A binder for this site on the YafQ family toxin of Pseudomonas aeruginosa had to satisfy two kinds of chemistry at once. The surface combined hydrophobic side chains, which favor nonpolar cover, with glycine-containing loops, whose exposed backbone needs hydrogen-bond partners if water is displaced.

The target sequence was: MNREAVLHEQFKRELHNEKQAGRDLTKLKQAMQILSQGGVLPFEYCDGPLVSGQGSHTCVVGIGLHLIYKVDVEMGWVVFARLGSSSIFE

The starting design, an 83-residue minibinder, was: SKVKPVNVIAGDIVAVAGGDRVAINVTSKSGEEAVIPIKLEDLEKLYEELKKLEEEEDSELIRLLVKGVELLMKAIKEAEEQQ

Predicted complex (target, then binder):
């Protein structure tokens, strides 16, 4: 069951910054593919709910690299909202 | 034997629990990573082993893992008490 991937503007900027920094994005790409295919992340990603995010989730997609996403069940979307160090939780 | 979703994020420590599963991810200042995915029923045993290792070795990763497990156990208990 596929989901449409929706990238927030802030996520796009943060992804660009991580690419410019030479970050290994292999785990991020795998996570985005799993989520876009309607899957659930393996628990090694430390996938969990973001308390203040109203159904948003956090996971770890690299060394010190965090992803915030949300599945919109009604629309059939997976929304990628934030990407970065633990500072994105501040 | 099943817990409500819990997500602890404390600097370089991420610890999550939900259902019968737990995962802990820590990152040292030097950029080393440790990731431990386990079943919830094994969490206390993991804690005991980590405390033993902490006494035997001066390791930042072990200290972070110990702290991560402690924060997670506290968060699980607090989530249960809010019902």
């Amino acid at each position: 069951m596929n989901r449409e991937a929706v990238l927030h503007e802030q996520f796009k900027r943060e992804l660009h910054n991580e690419k410019q920094a030479g970050r290994d994005l292999t785990k991020l790409k795998q996570a985005m593919q799993i989520l876009s295919q309607g899957g659930v992340l393996p628990f090694e990603y430390c996938d969990g709910p973001l308390v203040s995010g109203q159904g948003s989730h956090t996971c770890v997609v690299g060394i010190g690299l965090h992803l915030i996403y949300k599945v919109d069940v009604e629309m059939g979307w997976v929304v990628f909202a934030r990407l970065g160090s633990s500072s994105i939780f501040e | 034997s099943k817990v409500k979703p819990v997500n602890v994020i404390a600097g370089d420590i991420v610890a999550v629990a939900g259902g019968d599963r737990v995962a802990i991810n820590v990152t040292s200042k030097s950029g080393e990573e440790a990731v431990i995915p386990i079943k919830l029923e094994d969490l206390e045993k993991l804690y005991e082993e980590l405390k033993k290792l902490e006494e035997e070795e001066d390791s930042e990763l072990i200290r972070l893992l110990v702290k991560g497990v402690e924060l997670l156990m506290k968060a699980i208990k607090e989530a249960e008490e809010q019902q």

All structures and changes in binding were computed, and none was measured in the laboratory. The binder initially presented four strands to a site spanning target F43 to F89. Each trial mutated the current lead, the best design up to that point.

With V22R and P37M in place, predicted binding was far weaker than for the starting design. Binder V22, on strand 3, had grazed target F43, and P37, on strand 4, had rested against the same ring. The variant could not be placed reliably on the target, so its contacts were unknown and neither mutation could be singled out.

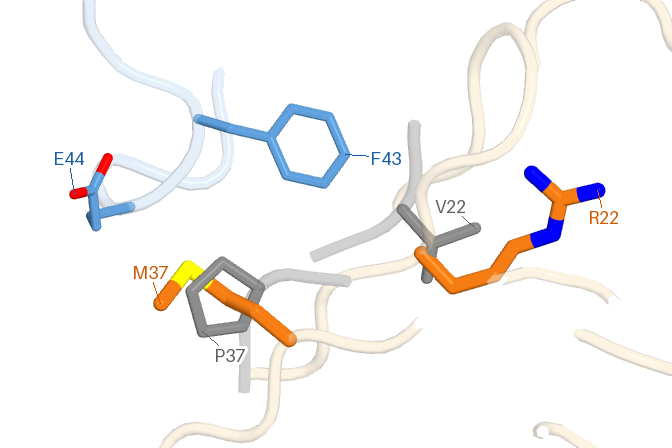
V22R and P37M near target F43 and E44, with old side chains in gray, new ones in orange and target residues in blue. Throughout, dashed lines are the polar contacts of just the one model drawn; a bond that most other predictions lack is treated as absent in the text.

The pairing of T27E and E33D amounted to a large predicted loss. Binder T27, on strand 3, had lightly touched target I63 and G64, while E33, on strand 4, lay against I63. No dependable binding geometry emerged. Adding one carboxylate and shortening another may both have been unfavorable beside a nonpolar side chain.

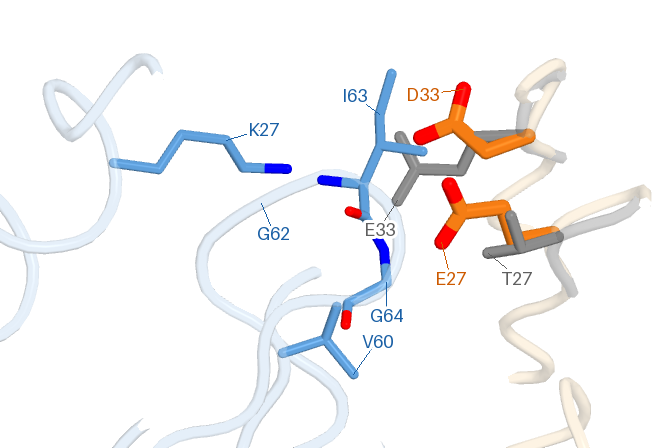
T27E and E33D, overlaid on the earlier design's pose, near target G62, I63 and G64.

The variant carrying N7H and P37M was expected to bind far more tightly and became the current lead. On strand 1, binder N7 had hydrogen-bonded to target T58 and the backbone of G48 and P49. Histidine bonded instead to the backbone of C46 and P49, still lying against G48, while M37 met target E44 in place of F43. Elsewhere, binder D12 gained a hydrogen bond to target S86, T27 gained one to the G64 backbone, and V16 reached F43, although P5 left P49. The binder appeared to have settled differently across the site, and the credit could not be divided between the mutations.

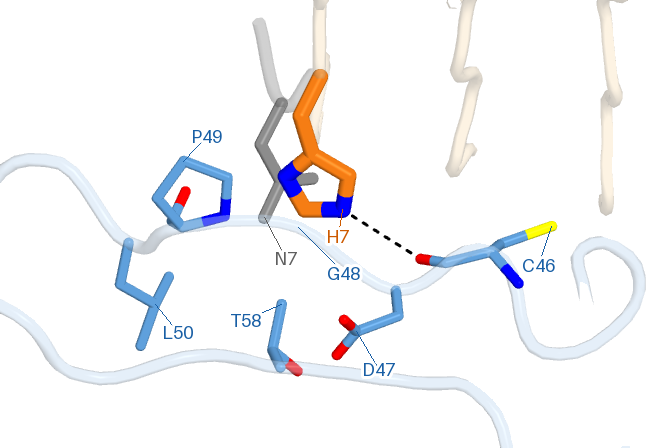
N7H beside target C46, G48, P49 and T58.

With E33W, modelled binding was much weaker than for the current lead. Both glutamate and tryptophan lay against target I63, so the contacts did not explain the loss. The rigid indole may have fitted less well than a flexible, charged side chain.

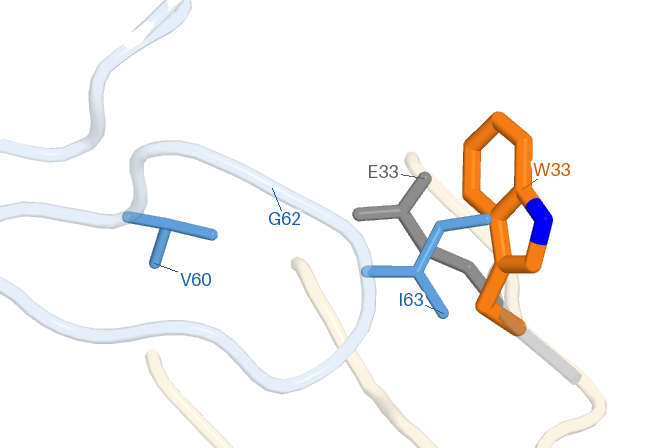
E33W beside target V60, G62 and I63.

I9L registered as a predicted gain and was carried forward in the current lead. This strand 1 position contacted target F89 before and after. Leucine branches one carbon farther from the backbone than isoleucine, which may have let the same hydrophobic volume sit better against the ring.

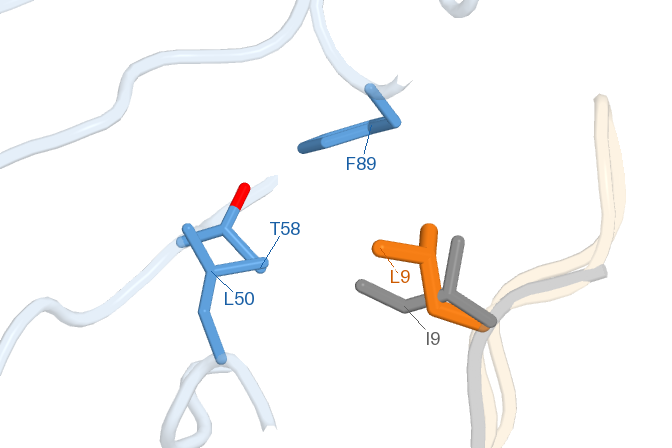
I9L near target L50, T58 and F89.

Taken alone, A23W was expected to bind far less tightly than the current lead. The methyl group of binder A23, on strand 3, had sat against target F43, and the tryptophan variant had no trustworthy placement. There was probably too little room for an indole.

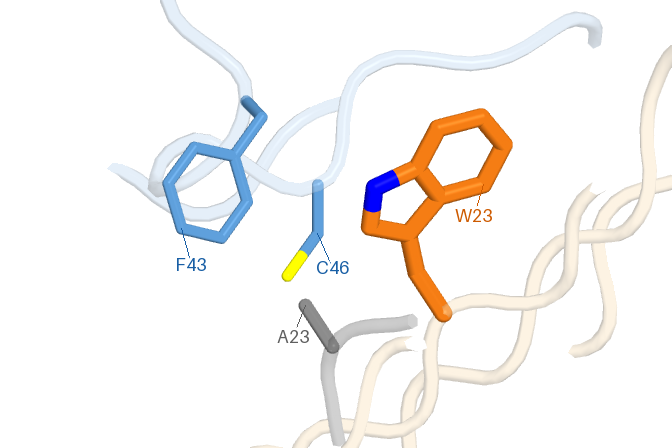
A23W near target F43 and C46.

With N25R and K29S in place, predicted binding was weaker. Binder N25, on strand 3, had rested on target V60. Arginine kept that contact, reached C46 and hydrogen-bonded to the E44 backbone, but the bond from binder T27 to target G64 disappeared. Position 29, in a loop, made no lasting contact in either form. The longer side chain may have gained its new partners at the expense of the neighboring fit.

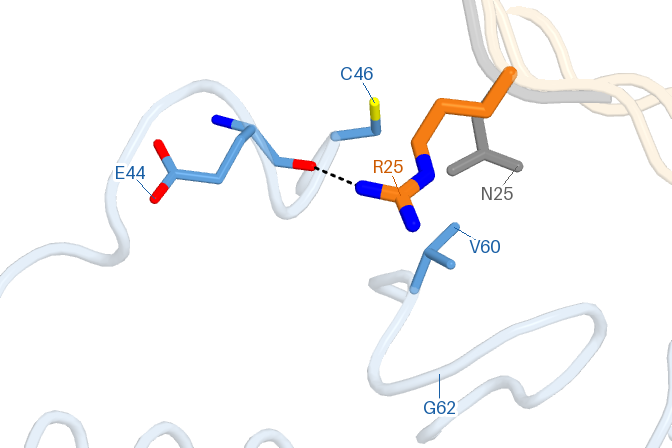
N25R near target E44, C46 and V60.

V35L with E78K made little difference to computed binding, and neither was retained. On strand 4, leucine brushed target E44 and C46, where valine had made no stable contact. Binder position 78, in helix 2, engaged the target with neither charge.

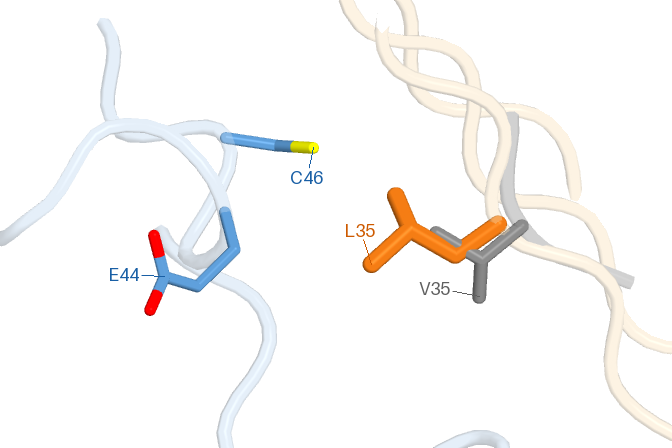
V35L near target E44 and C46.

The K39S variant was expected to bind about as tightly as the current lead and was not adopted. Neither lysine nor serine at this strand 4 position made a persistent target contact, so the charge appeared dispensable.

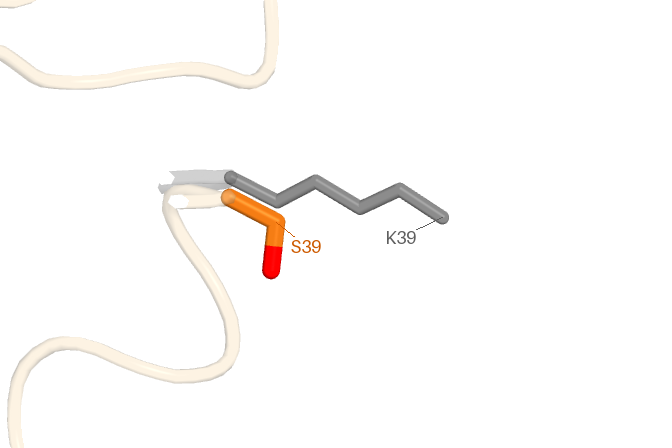
K39S, with no target residue close enough to be drawn.

When N25R was combined with V35L, modelled binding fell below that of the current lead. Binder R25 again lay on target V60 and bonded to the E44 backbone, while L35 only skimmed E44. The bond between binder T27 and target G64 was again lost. The same result with a different accompanying mutation pointed to the arginine as the likely cause.

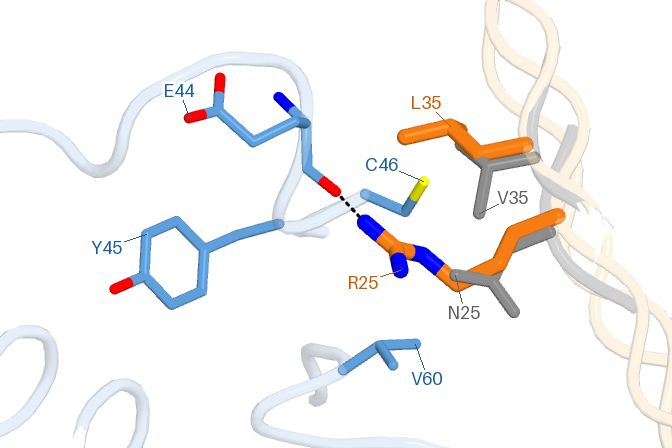
N25R and V35L near target E44, C46 and V60.

H7F with E33Y represented a large predicted loss. Phenylalanine spread across target D47, G48, P49 and T58, but could not reproduce the histidine's hydrogen bond to the C46 backbone. Tyrosine remained against target I63, and binder T27 lost its bond to G64. Either mutation could have been responsible, particularly as an aromatic residue at position 33 had already fared poorly.

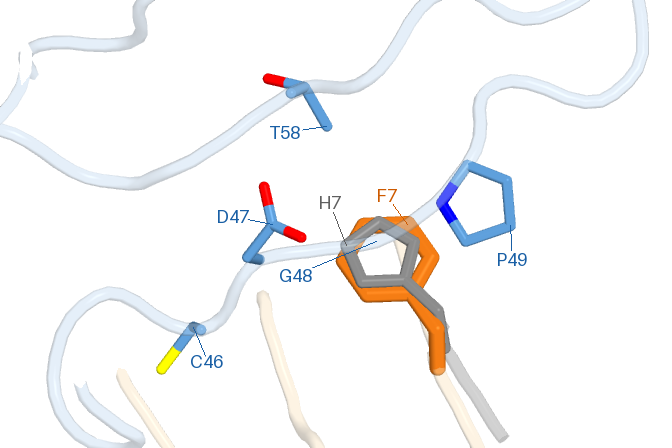
H7F beside target C46, D47, G48, P49 and T58.

The variant with G18S and N25H was expected to bind far less tightly. Binder position 18, on strand 2, only grazed target F43 in either form, while histidine at 25 left target V60 for C46. Uncovering the valine may have been costly, but serine might also have restricted a backbone conformation that relied on glycine.

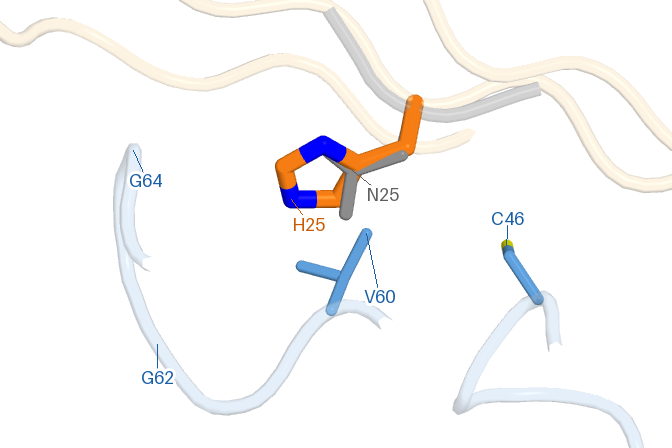
N25H near target C46, V60 and G62.

With H7K and I38V in place, predicted binding was much weaker. Lysine preserved the hydrogen bond to the target C46 backbone and the contact with G48, and also bonded to T58. Binder position 38, on strand 4, had no regular target contact before or after. The contacts thus left the loss unexplained; the flexibility of lysine or altered packing within the binder could have contributed.

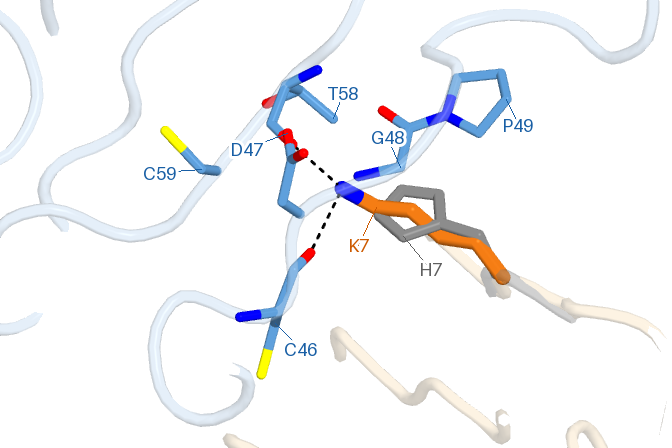
H7K beside target C46, G48 and T58.

V35L on its own was neutral in the predictions and was not kept. Leucine again just reached target E44 and C46, apparently too lightly to matter. This strengthened the inference that N25R had caused the loss when the two were combined.

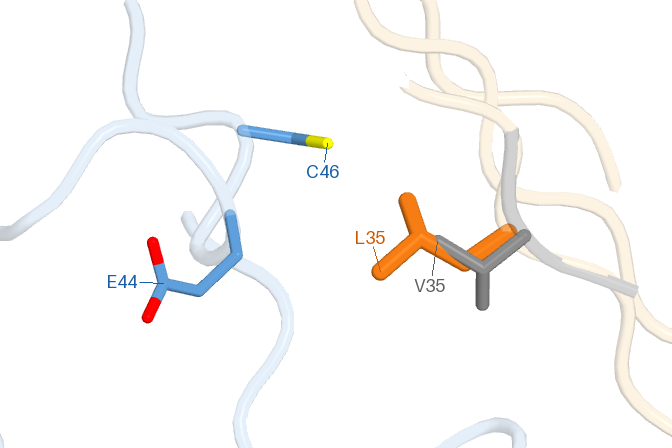
V35L near target E44 and C46.

Taken alone, G11Q was expected to bind less tightly than the current lead. This binder loop position touched target S86 only marginally with either residue, but neighboring D12 lost its hydrogen bond to that serine. Glycine may have permitted the turn that positioned the aspartate.

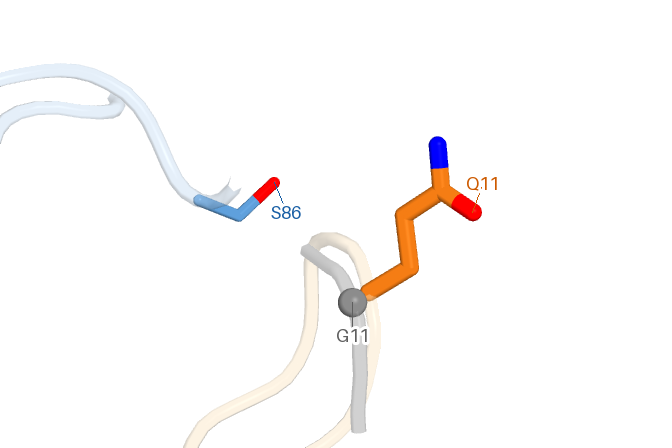
G11Q near target S86.

With H7L and R21L, modelled binding dropped sharply. Binder L7 lay against target G48, L50 and T58 but offered no hydrogen bond to C46, while position 21, on strand 3, stayed on F43. Binder P5 regained target P49 and L9 reached T58, yet T27 lost its bond to G64. Added nonpolar contact apparently did not compensate for the lost polar bonds, although the removal of arginine may also have mattered.

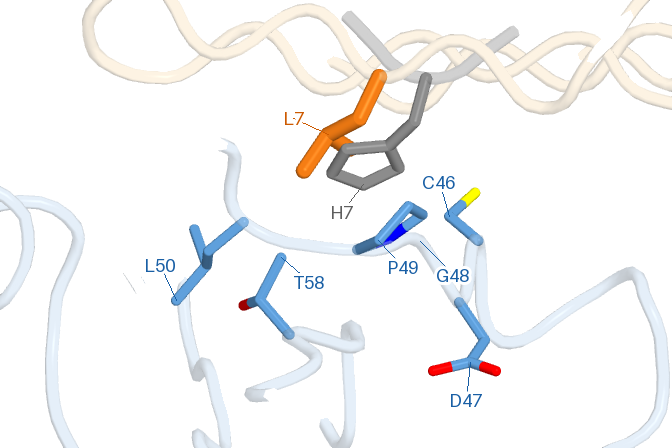
H7L near target C46, G48, L50 and T58.

A23Y with M37K was a large loss for predicted binding. Binder A23 had contacted target F43, and M37 had contacted E44, but the variant could not be positioned with confidence. Although lysine might have complemented the glutamate, crowding by tyrosine was a plausible cause, given the result with tryptophan.

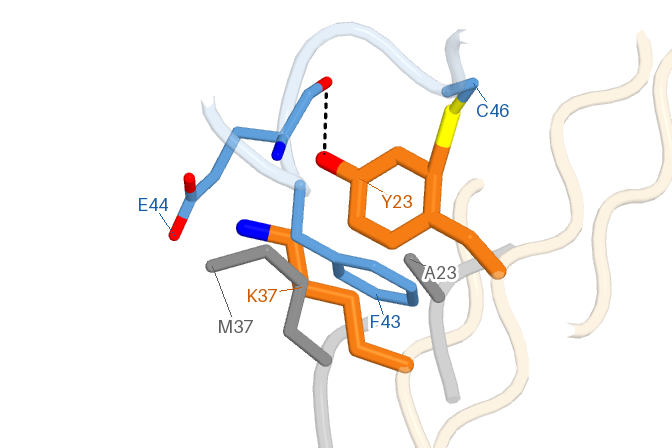
A23Y and M37K near target F43, E44 and C46.

The A23R variant was expected to bind far less tightly than the current lead. It too lacked a reliable bound arrangement, where alanine had fitted against target F43. As a flexible, charged side chain had fared like the aromatic ones, size seemed the common difficulty.

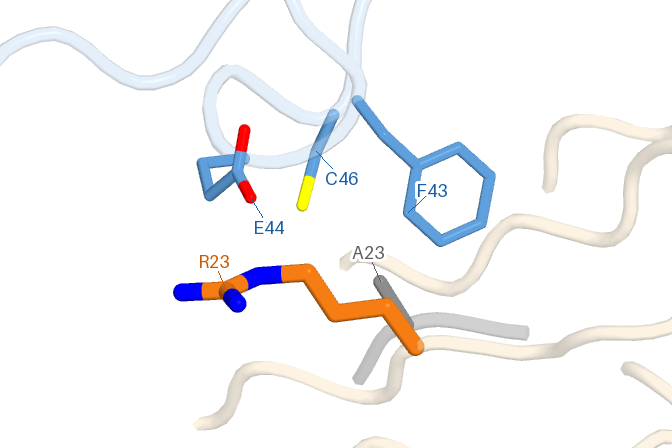
A23R near target F43, E44 and C46.

With V22Y in place, computed binding was much weaker. Tyrosine, like valine, made only glancing contact with target F43, so the interface offered no explanation. Side chains alternate along a strand, and position 22 probably faced the binder's interior, where a larger residue could disturb the fold. That would also fit the earlier variant containing V22R.

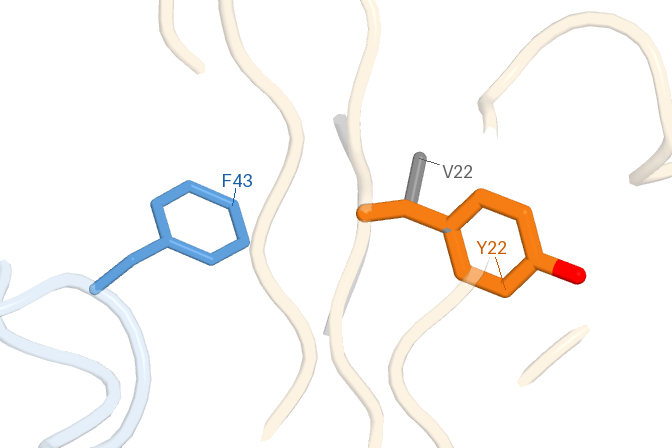
V22Y near target F43.

The best design overall carried N7H, I9L and P37M. It was predicted to bind far more strongly than the starting design, and its interface was modelled with confidence.

Its sequence was: SKVKPVHVLAGDIVAVAGGDRVAINVTSKSGEEAVIMIKLEDLEKLYEELKKLEEEEDSELIRLLVKGVELLMKAIKEAEEQQ

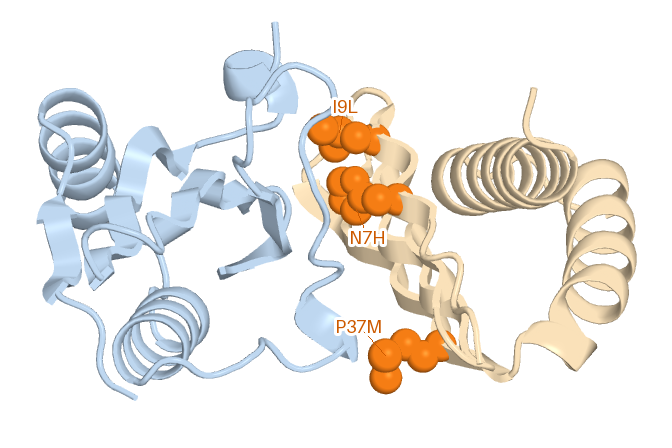
The whole final complex, with the target in pale blue, the binder in pale orange and the side chains that differ from the start as orange spheres.

The predictions favored a close nonpolar fit supported by well-placed hydrogen bonds. Target F43 was covered by binder V16, R21 and a small A23, target V60 by V14 and N25, and target F89 by L9, which was preferred to isoleucine. Binder M37 lay against target E44, and the flexible E33 against I63. The hydrogen bonds ran from binder H7 to the target C46 backbone, from T27 to the G64 backbone, and from D12 to S86. Histidine was present in the best design at position 7, although it was never tested in isolation.

The predictions disfavored large residues at binder positions 22 and 23, aromatic residues at 33, arginine and possibly histidine at 25, and glutamine in place of G11. The mutations tried at 35, 39 and 78 offered no advantage. Additional contacts were not in themselves a sign of better predicted binding, especially when an existing hydrogen bond was lost.